The starting design is a 63-residue minibinder that lays two helices against a universal stress protein from Roseibacillus, possibly a single domain of it.

Target: MKRILAAIDFSDVSSEVLAQTAALAQATGAQVTLVHGIEQLAAFYDIYGYTIPDVTSFETHARQRAQKALEERAQELQLSPDRYQTRVLTGPLVDSLIDCAREIDADLIVLGSHGHGIVARMLLGSTAQRIVNEAVLPSLIVPA

Starting design: MRSALTEEFRTIFEETMGTLTRRFNKAVEDGSDDSEIRKLERQAIRLMRIFKKFYAEVEREER

Co-folded model of the target and the binder:
């Protein structure tokens, strides 16, 4: 195992995703790419012909804040800086995760079973379900 | 009928999203509390998701 792609959404499960990723990276010597996806408002609304004032500035600020938060949470990996990278993804989340996994030649995707506002005790979240069905590589689903 | 409802929804959505994006941008630029900025961000994302669901439903019904 050489490359782990770990995805967090800053929900309650994110600490457990980070802990499991850290344990795997320590045990295997794998590199970690830690990612977080944000909504891409401008591209979506262009398709439907809507105009949203200041949406480009909104996306720039949201991306910058997400990147800072991601870098702060990456400290929980307890890895030296040369063992991990952080990346904010934009666009459709599942497609972006799969594209990122291919780009970095990931051996494993790690993600939580659910995100914000999901009834986790009964069902996988929609992102986890789609990754299991679509990614065509090993996935580790971390429960709450 | 669809056109009339879609245009009314479009107008309300654009005005509300415009207000939320401007407030978010100003809060970030002014260095407001992180909790206020996150609240505005969540509101804008939630509204966008409602909009996506609405138009996905409209497109499905047109087929």

The binder's first helix runs from target Tyr50 and Ile52 to Phe58 and His61. Its second reaches target Arg65, Glu39 and an aromatic patch of Phe44, Tyr45 and Tyr48. Plausible as they may look, all structures and binding effects here are computed, not measured. Each set of binder edits is compared with the best so far, called the working design.

## Design 1

Q: Does the R22Q, E29R, E41D variant gain or lose affinity?

A: It is predicted to lose a great deal, with no reliable binding pose. Binder Arg22 had rested on target Asp54, while Glu29 grazed target His61 and Glu41 grazed target Phe58, Ala62 and Arg65. Rearranging these charges may suit the site poorly, but no single edit can be blamed.

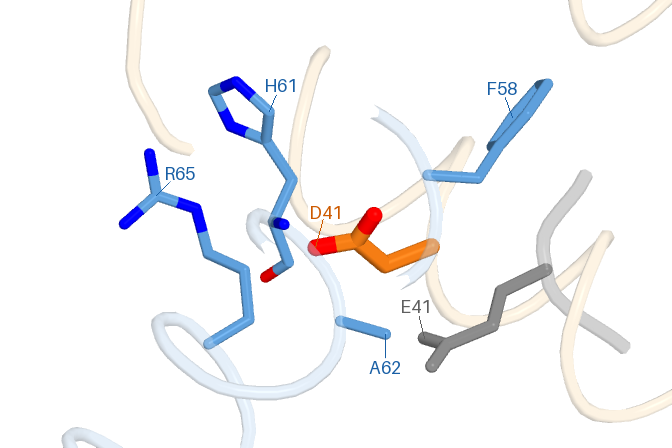
E41D beside target Phe58, His61, Ala62 and Arg65, with the old side chain gray, the new one orange and target residues blue. Here and below, any dashes link polar atoms that lie close in one sampled model; the description keeps to bonds found in a majority of the models.

## Design 2

Q: Would M17S with Y55E loosen the binder's grip?

A: No, the modelled grip tightens. Binder Ser17 keeps methionine's contact with target Ile52 and adds a hydrogen bond to target Tyr45. Binder Glu55 still lies against target Tyr48 and Tyr50, and now hydrogen-bonds to Tyr50. Tyrosine hydroxyls welcome polar partners, so either edit could be helping. Both enter the working design.

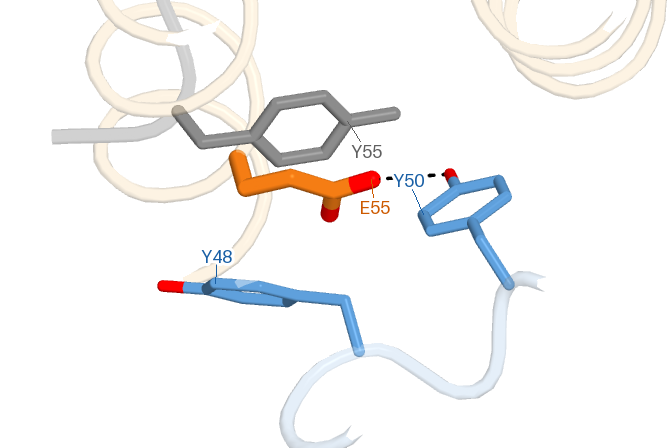
Y55E with target Tyr48 and Tyr50.

## Design 3

Q: Is F24S with R38K a gain-of-affinity change?

A: No, predicted affinity falls sharply, and no convincing complex forms. Binder Phe24 had covered target Phe58, His61 and Ala62, a surface serine is too small to fill. Lys38 retains the positive charge that sat near target Arg65. Losing the ring is the likelier cause, though it is not tested alone.

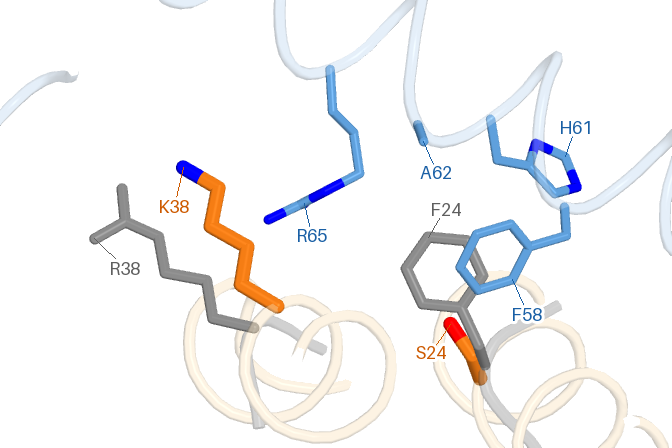
F24S and R38K, overlaid on the working design's pose, with target Phe58, His61, Ala62 and Arg65.

## Design 4

Q: Before I order R10M with F24R, do they hurt binding?

A: Yes, predicted binding suffers badly, leaving the pose uncertain. Methionine cannot reproduce binder Arg10's hydrogen bond to target Tyr50. Arg24 replaces the ring on target Phe58 with a positive charge close to target Arg65. Either could contribute.

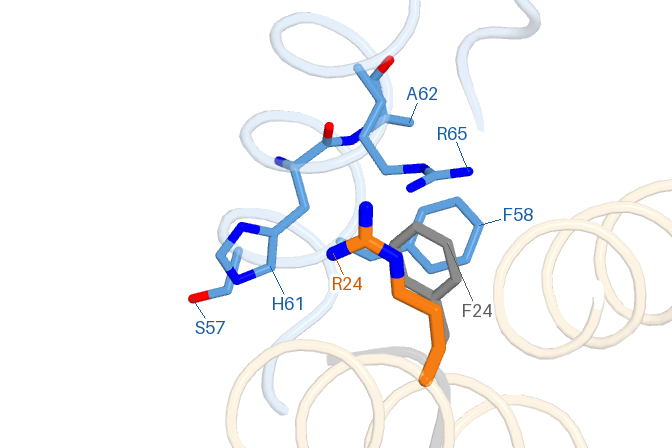
F24R, overlaid on the working design's pose, with target Phe58, His61 and Arg65.

## Design 5

Q: Does the M48F variant gain or lose affinity?

A: It gains predicted affinity. Binder Phe48 touches the same target residues as methionine: Glu39, Leu41, Phe44 and Tyr45. A flat, rigid ring probably fills this largely hydrophobic patch better, and binder Ile45 now reaches target Phe58 as well. The edit stays.

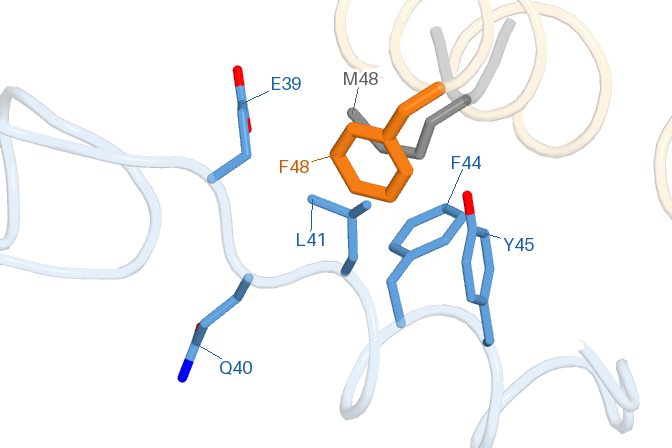
M48F among target Glu39, Leu41, Phe44 and Tyr45.

## Design 6

Q: Would E29D, F48H and E55I together loosen the grip?

A: Yes, the computed grip loosens. Binder Asp29 preserves the hydrogen bond to target His61. The more polar His48 hydrogen-bonds to target Tyr45 but lets go of Glu39 and Phe44. Binder Ile55 touches more of the aromatic patch but cannot hydrogen-bond to target Tyr50. These last two trades are plausible costs.

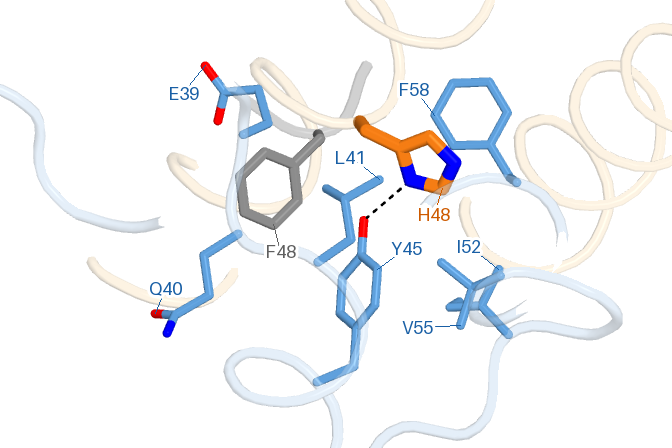
F48H with target Glu39, Leu41 and Tyr45.

## Design 7

Q: Do E14L, F24I and D34A improve affinity?

A: No, they greatly reduce predicted affinity, and no dependable pose emerges. The binder gives up Glu14's hydrogen bond to the target Thr51 backbone, Phe24's ring against target Phe58 and His61, and Asp34's salt bridge with target Arg65. Their separate costs are unknown.

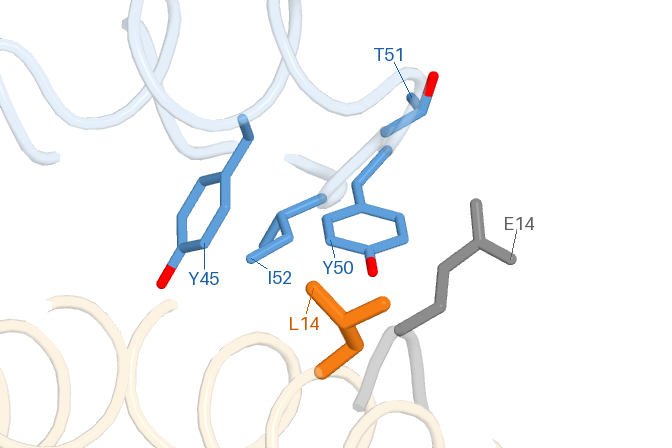
E14L near target Tyr50, Thr51 and Ile52.

## Design 8

Q: Before I order N25K, does it hurt binding?

A: Yes, severely in the prediction, which finds no clear pose. Binder Asn25 had nestled against target Ser57, Phe58 and His61, hydrogen-bonding to the backbone of Asp54 and Phe58. A long, charged lysine probably cannot fit this close-set spot.

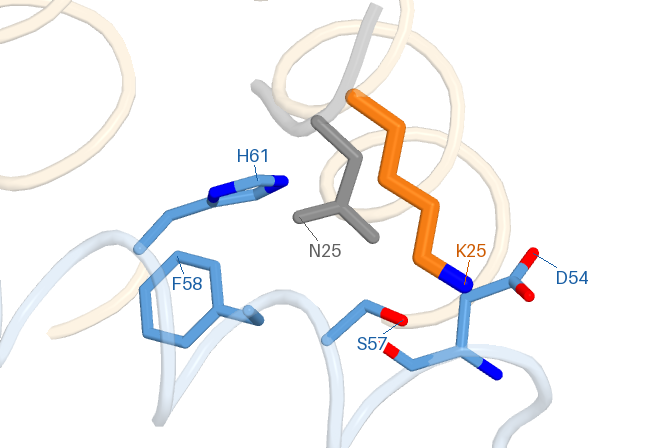
N25K, overlaid on the working design's pose, with target Asp54, Ser57, Phe58 and His61.

## Design 9

Q: Does the E59D variant gain or lose affinity?

A: Neither; predicted affinity is about the same. The shorter binder Asp59 loses its packing on target Tyr48 but keeps the hydrogen bond, suggesting that either acid can serve. The working design retains Glu59.

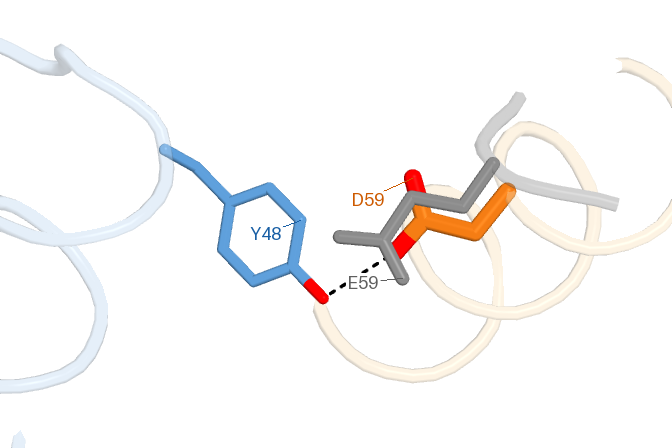
E59D beside target Tyr48.

## Design 10

Q: If S17Y were made, would the binder lose grip?

A: Yes, the modelled grip loosens markedly. Binder Ser17 only brushes target Tyr45 and Ile52 in the working design, whereas tyrosine presses on both. Meanwhile, binder Ile45 loses touch with target Phe58. The bulky ring may wedge the surfaces apart.

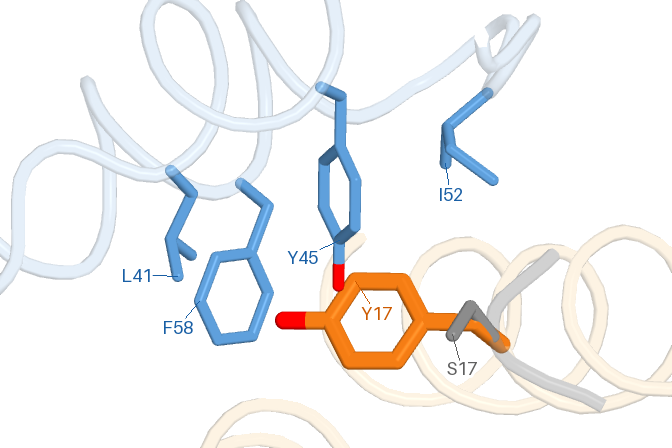
S17Y with target Leu41, Tyr45, Ile52 and Phe58.

## Design 11

Q: Is S17L a gain-of-affinity substitution?

A: No, it reduces predicted affinity, though less than tyrosine does. Binder Leu17 rests on target Ile52, but binder Phe13 and Phe48 both lose contact with target Tyr45. Position 17 seems to have little room for bulk, so serine stays.

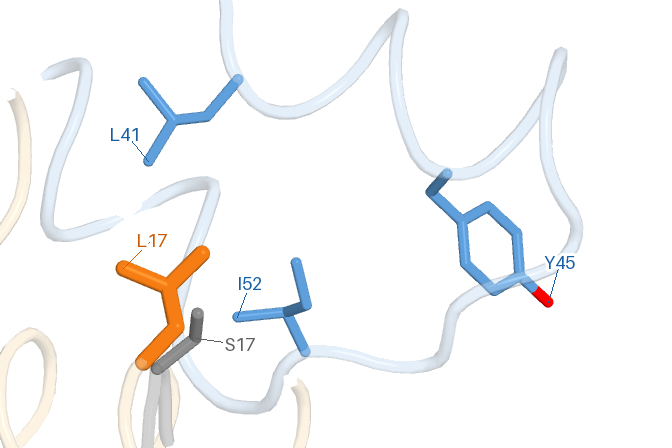
S17L near target Leu41, Tyr45 and Ile52.

## Design 12

Q: Before I order T21I, R22K and D34E, do they hurt binding?

A: No, they are predicted to help. Binder Ile21 keeps threonine's contacts with target Asp54 and Phe58 and adds Val55, a natural hydrophobic partner. Lys22 drops a faint contact with target Asp54. Binder Glu34 maintains the salt bridge to target Arg65, and binder Glu41 now joins in. All three edits are carried forward, with the credit unassigned.

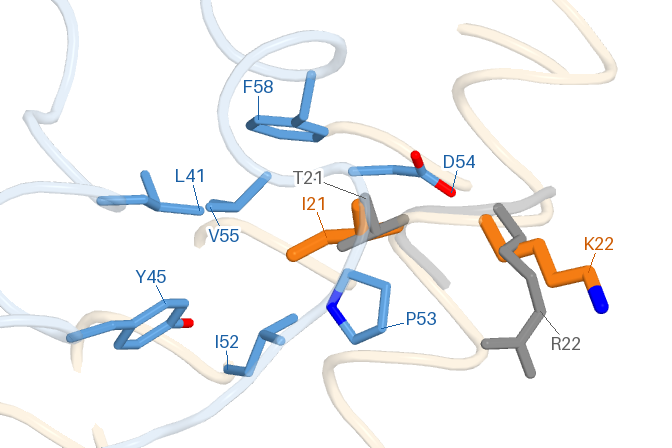
T21I and R22K with target Asp54, Val55 and Phe58.

## Design 13

Q: Does the G18A, N25V, I37V variant gain or lose affinity?

A: Neither; computed affinity hardly moves. Binder Ala18 skims target Ile52 and Pro53, and Val37 still rests on target Arg65. Binder Val25 forfeits asparagine's backbone hydrogen bonds yet stays against target Ser57, Phe58 and His61. Compact size may matter more there than those bonds. The working design is unchanged.

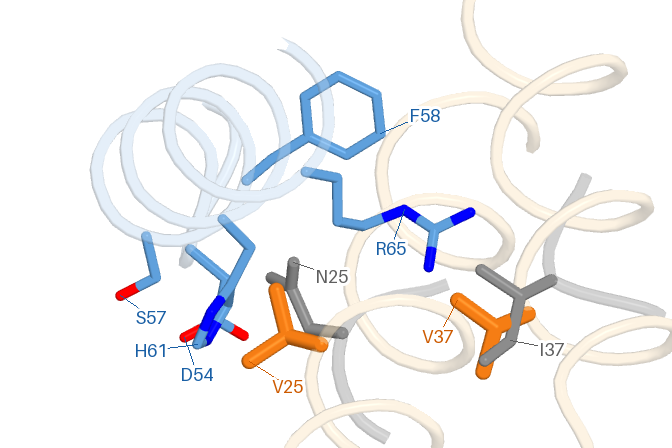
N25V and I37V with target Ser57, Phe58, His61 and Arg65.

## Design 14

Q: Would I37V, F51T and A56E together loosen the grip?

A: No, the predicted grip tightens. Binder Val37 remains on target Arg65, and Glu56 has no lasting target contact. Binder Thr51 keeps target Phe44 and Tyr50 but gives up Tyr45 and Tyr48, while binder Glu55 newly reaches Phe44. Removing a ring might ease crowding, but the contacts do not clearly explain the gain. All three edits join the working design.

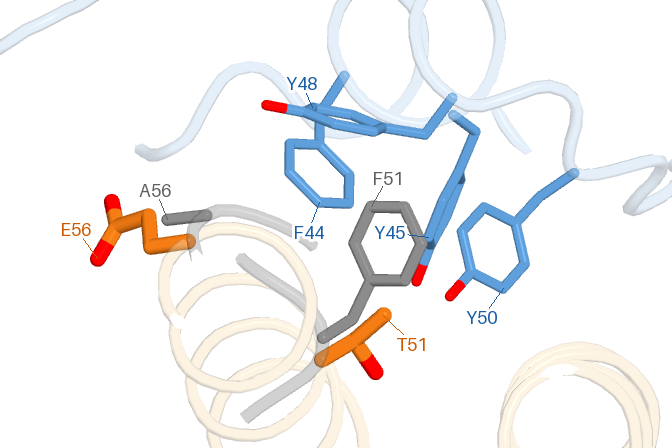
F51T and A56E with target Phe44, Tyr45, Tyr48 and Tyr50.

## Design 15

Q: Is I45R a gain-of-affinity substitution?

A: No, predicted affinity is essentially unchanged. Binder Arg45 turns isoleucine's packing on target Glu39 into a salt bridge and still touches target Phe58. However, binder Lys52 loses its own bridge to Glu39, and binder Glu41 its bridge to target Arg65. The changes seem to cancel, and Ile45 stays.

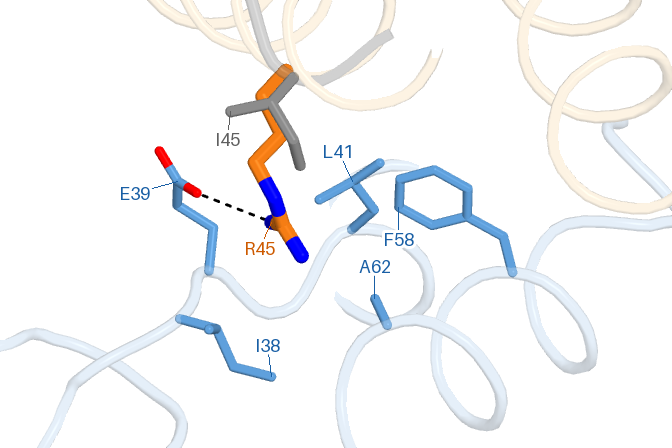
I45R with target Glu39, Leu41 and Phe58.

## Design 16

Q: Before I order F24D, E41V and F48Y, do they hurt binding?

A: Yes, predicted binding suffers heavily, with no trustworthy pose. Binder Asp24 puts a charge where a ring met target Phe58, Val41 cannot form a salt bridge with target Arg65, and Tyr48 brings a hydroxyl to the patch around target Leu41. Replacing Phe24 again accompanies a large loss, though other edits share the suspicion.

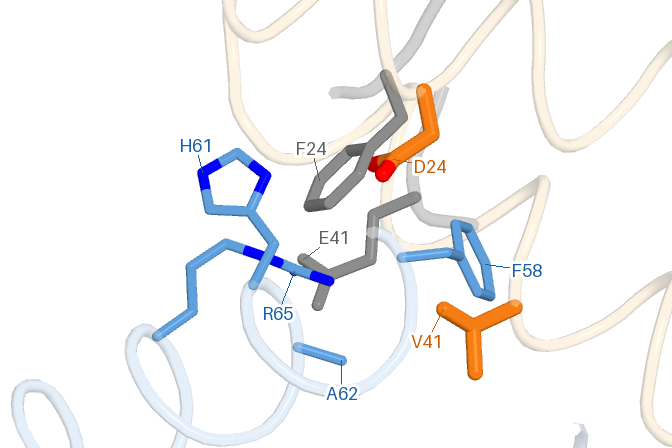
F24D and E41V with target Phe58, His61, Ala62 and Arg65.

## Design 17

Q: Does the F13R, G18V, I21V variant gain or lose affinity?

A: Neither; modelled affinity stays about level. Binder Arg13 hydrogen-bonds to target Tyr50, which phenylalanine only grazed, and Val18 settles on target Ile52 and Pro53. Binder Val21 trades target Val55 for Ile52. Lost contacts, from binder Thr51 to target Phe44 and binder Lys52 to target Glu39, may offset the additions. None of these edits is kept.

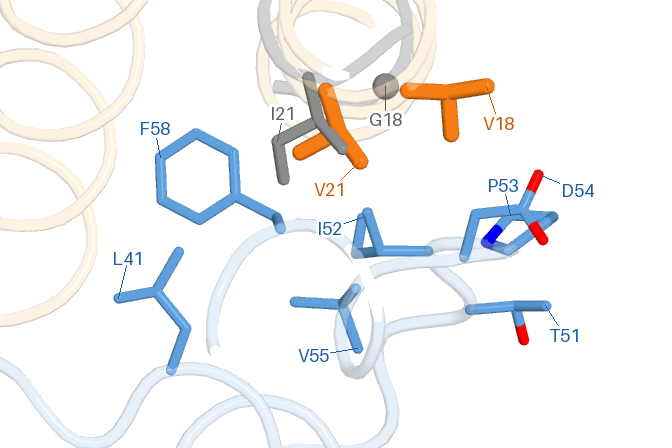
I21V and G18V with target Ile52, Pro53, Val55 and Phe58.

## What this target wants

The best is design 14, carrying M17S, T21I, R22K, D34E, I37V, M48F, F51T, Y55E and A56E. It is predicted to bind far better than the start, with a confidently modelled interface.

Final design: MRSALTEEFRTIFEETSGTLIKRFNKAVEDGSDESEVRKLERQAIRLFRITKKFEEEVEREER

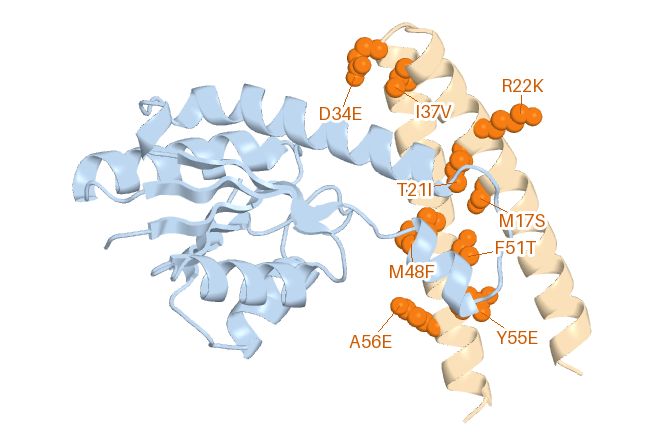
The final complex, with the target pale blue, the binder pale orange and side chains that differ from the start as orange spheres.

The predictions favor phenylalanine at two binder positions: 24, against target Phe58 and His61, and 48, against target Leu41, Phe44 and Tyr45. Every design replacing Phe24 fares far worse, although always with other edits present. Nearby, they favor a branched hydrophobic residue at binder position 21, a small serine at 17 and a compact side chain at 25.

Around this core, the favored design matches the target's polar groups. Binder acids at 34 and 41 face target Arg65, while binder Arg49 and Lys52 face target Glu39. Binder Glu14 hydrogen-bonds to the target Thr51 backbone, and acids at 55 and 59 meet target Tyr50 and Tyr48.

The predictions argue against bulk at binder position 17, lysine at 25, and giving up either phenylalanine. Extra contacts alone are no guide: tyrosine at 17 touches more and fares far worse, while threonine at 51 touches less and belongs to the best design.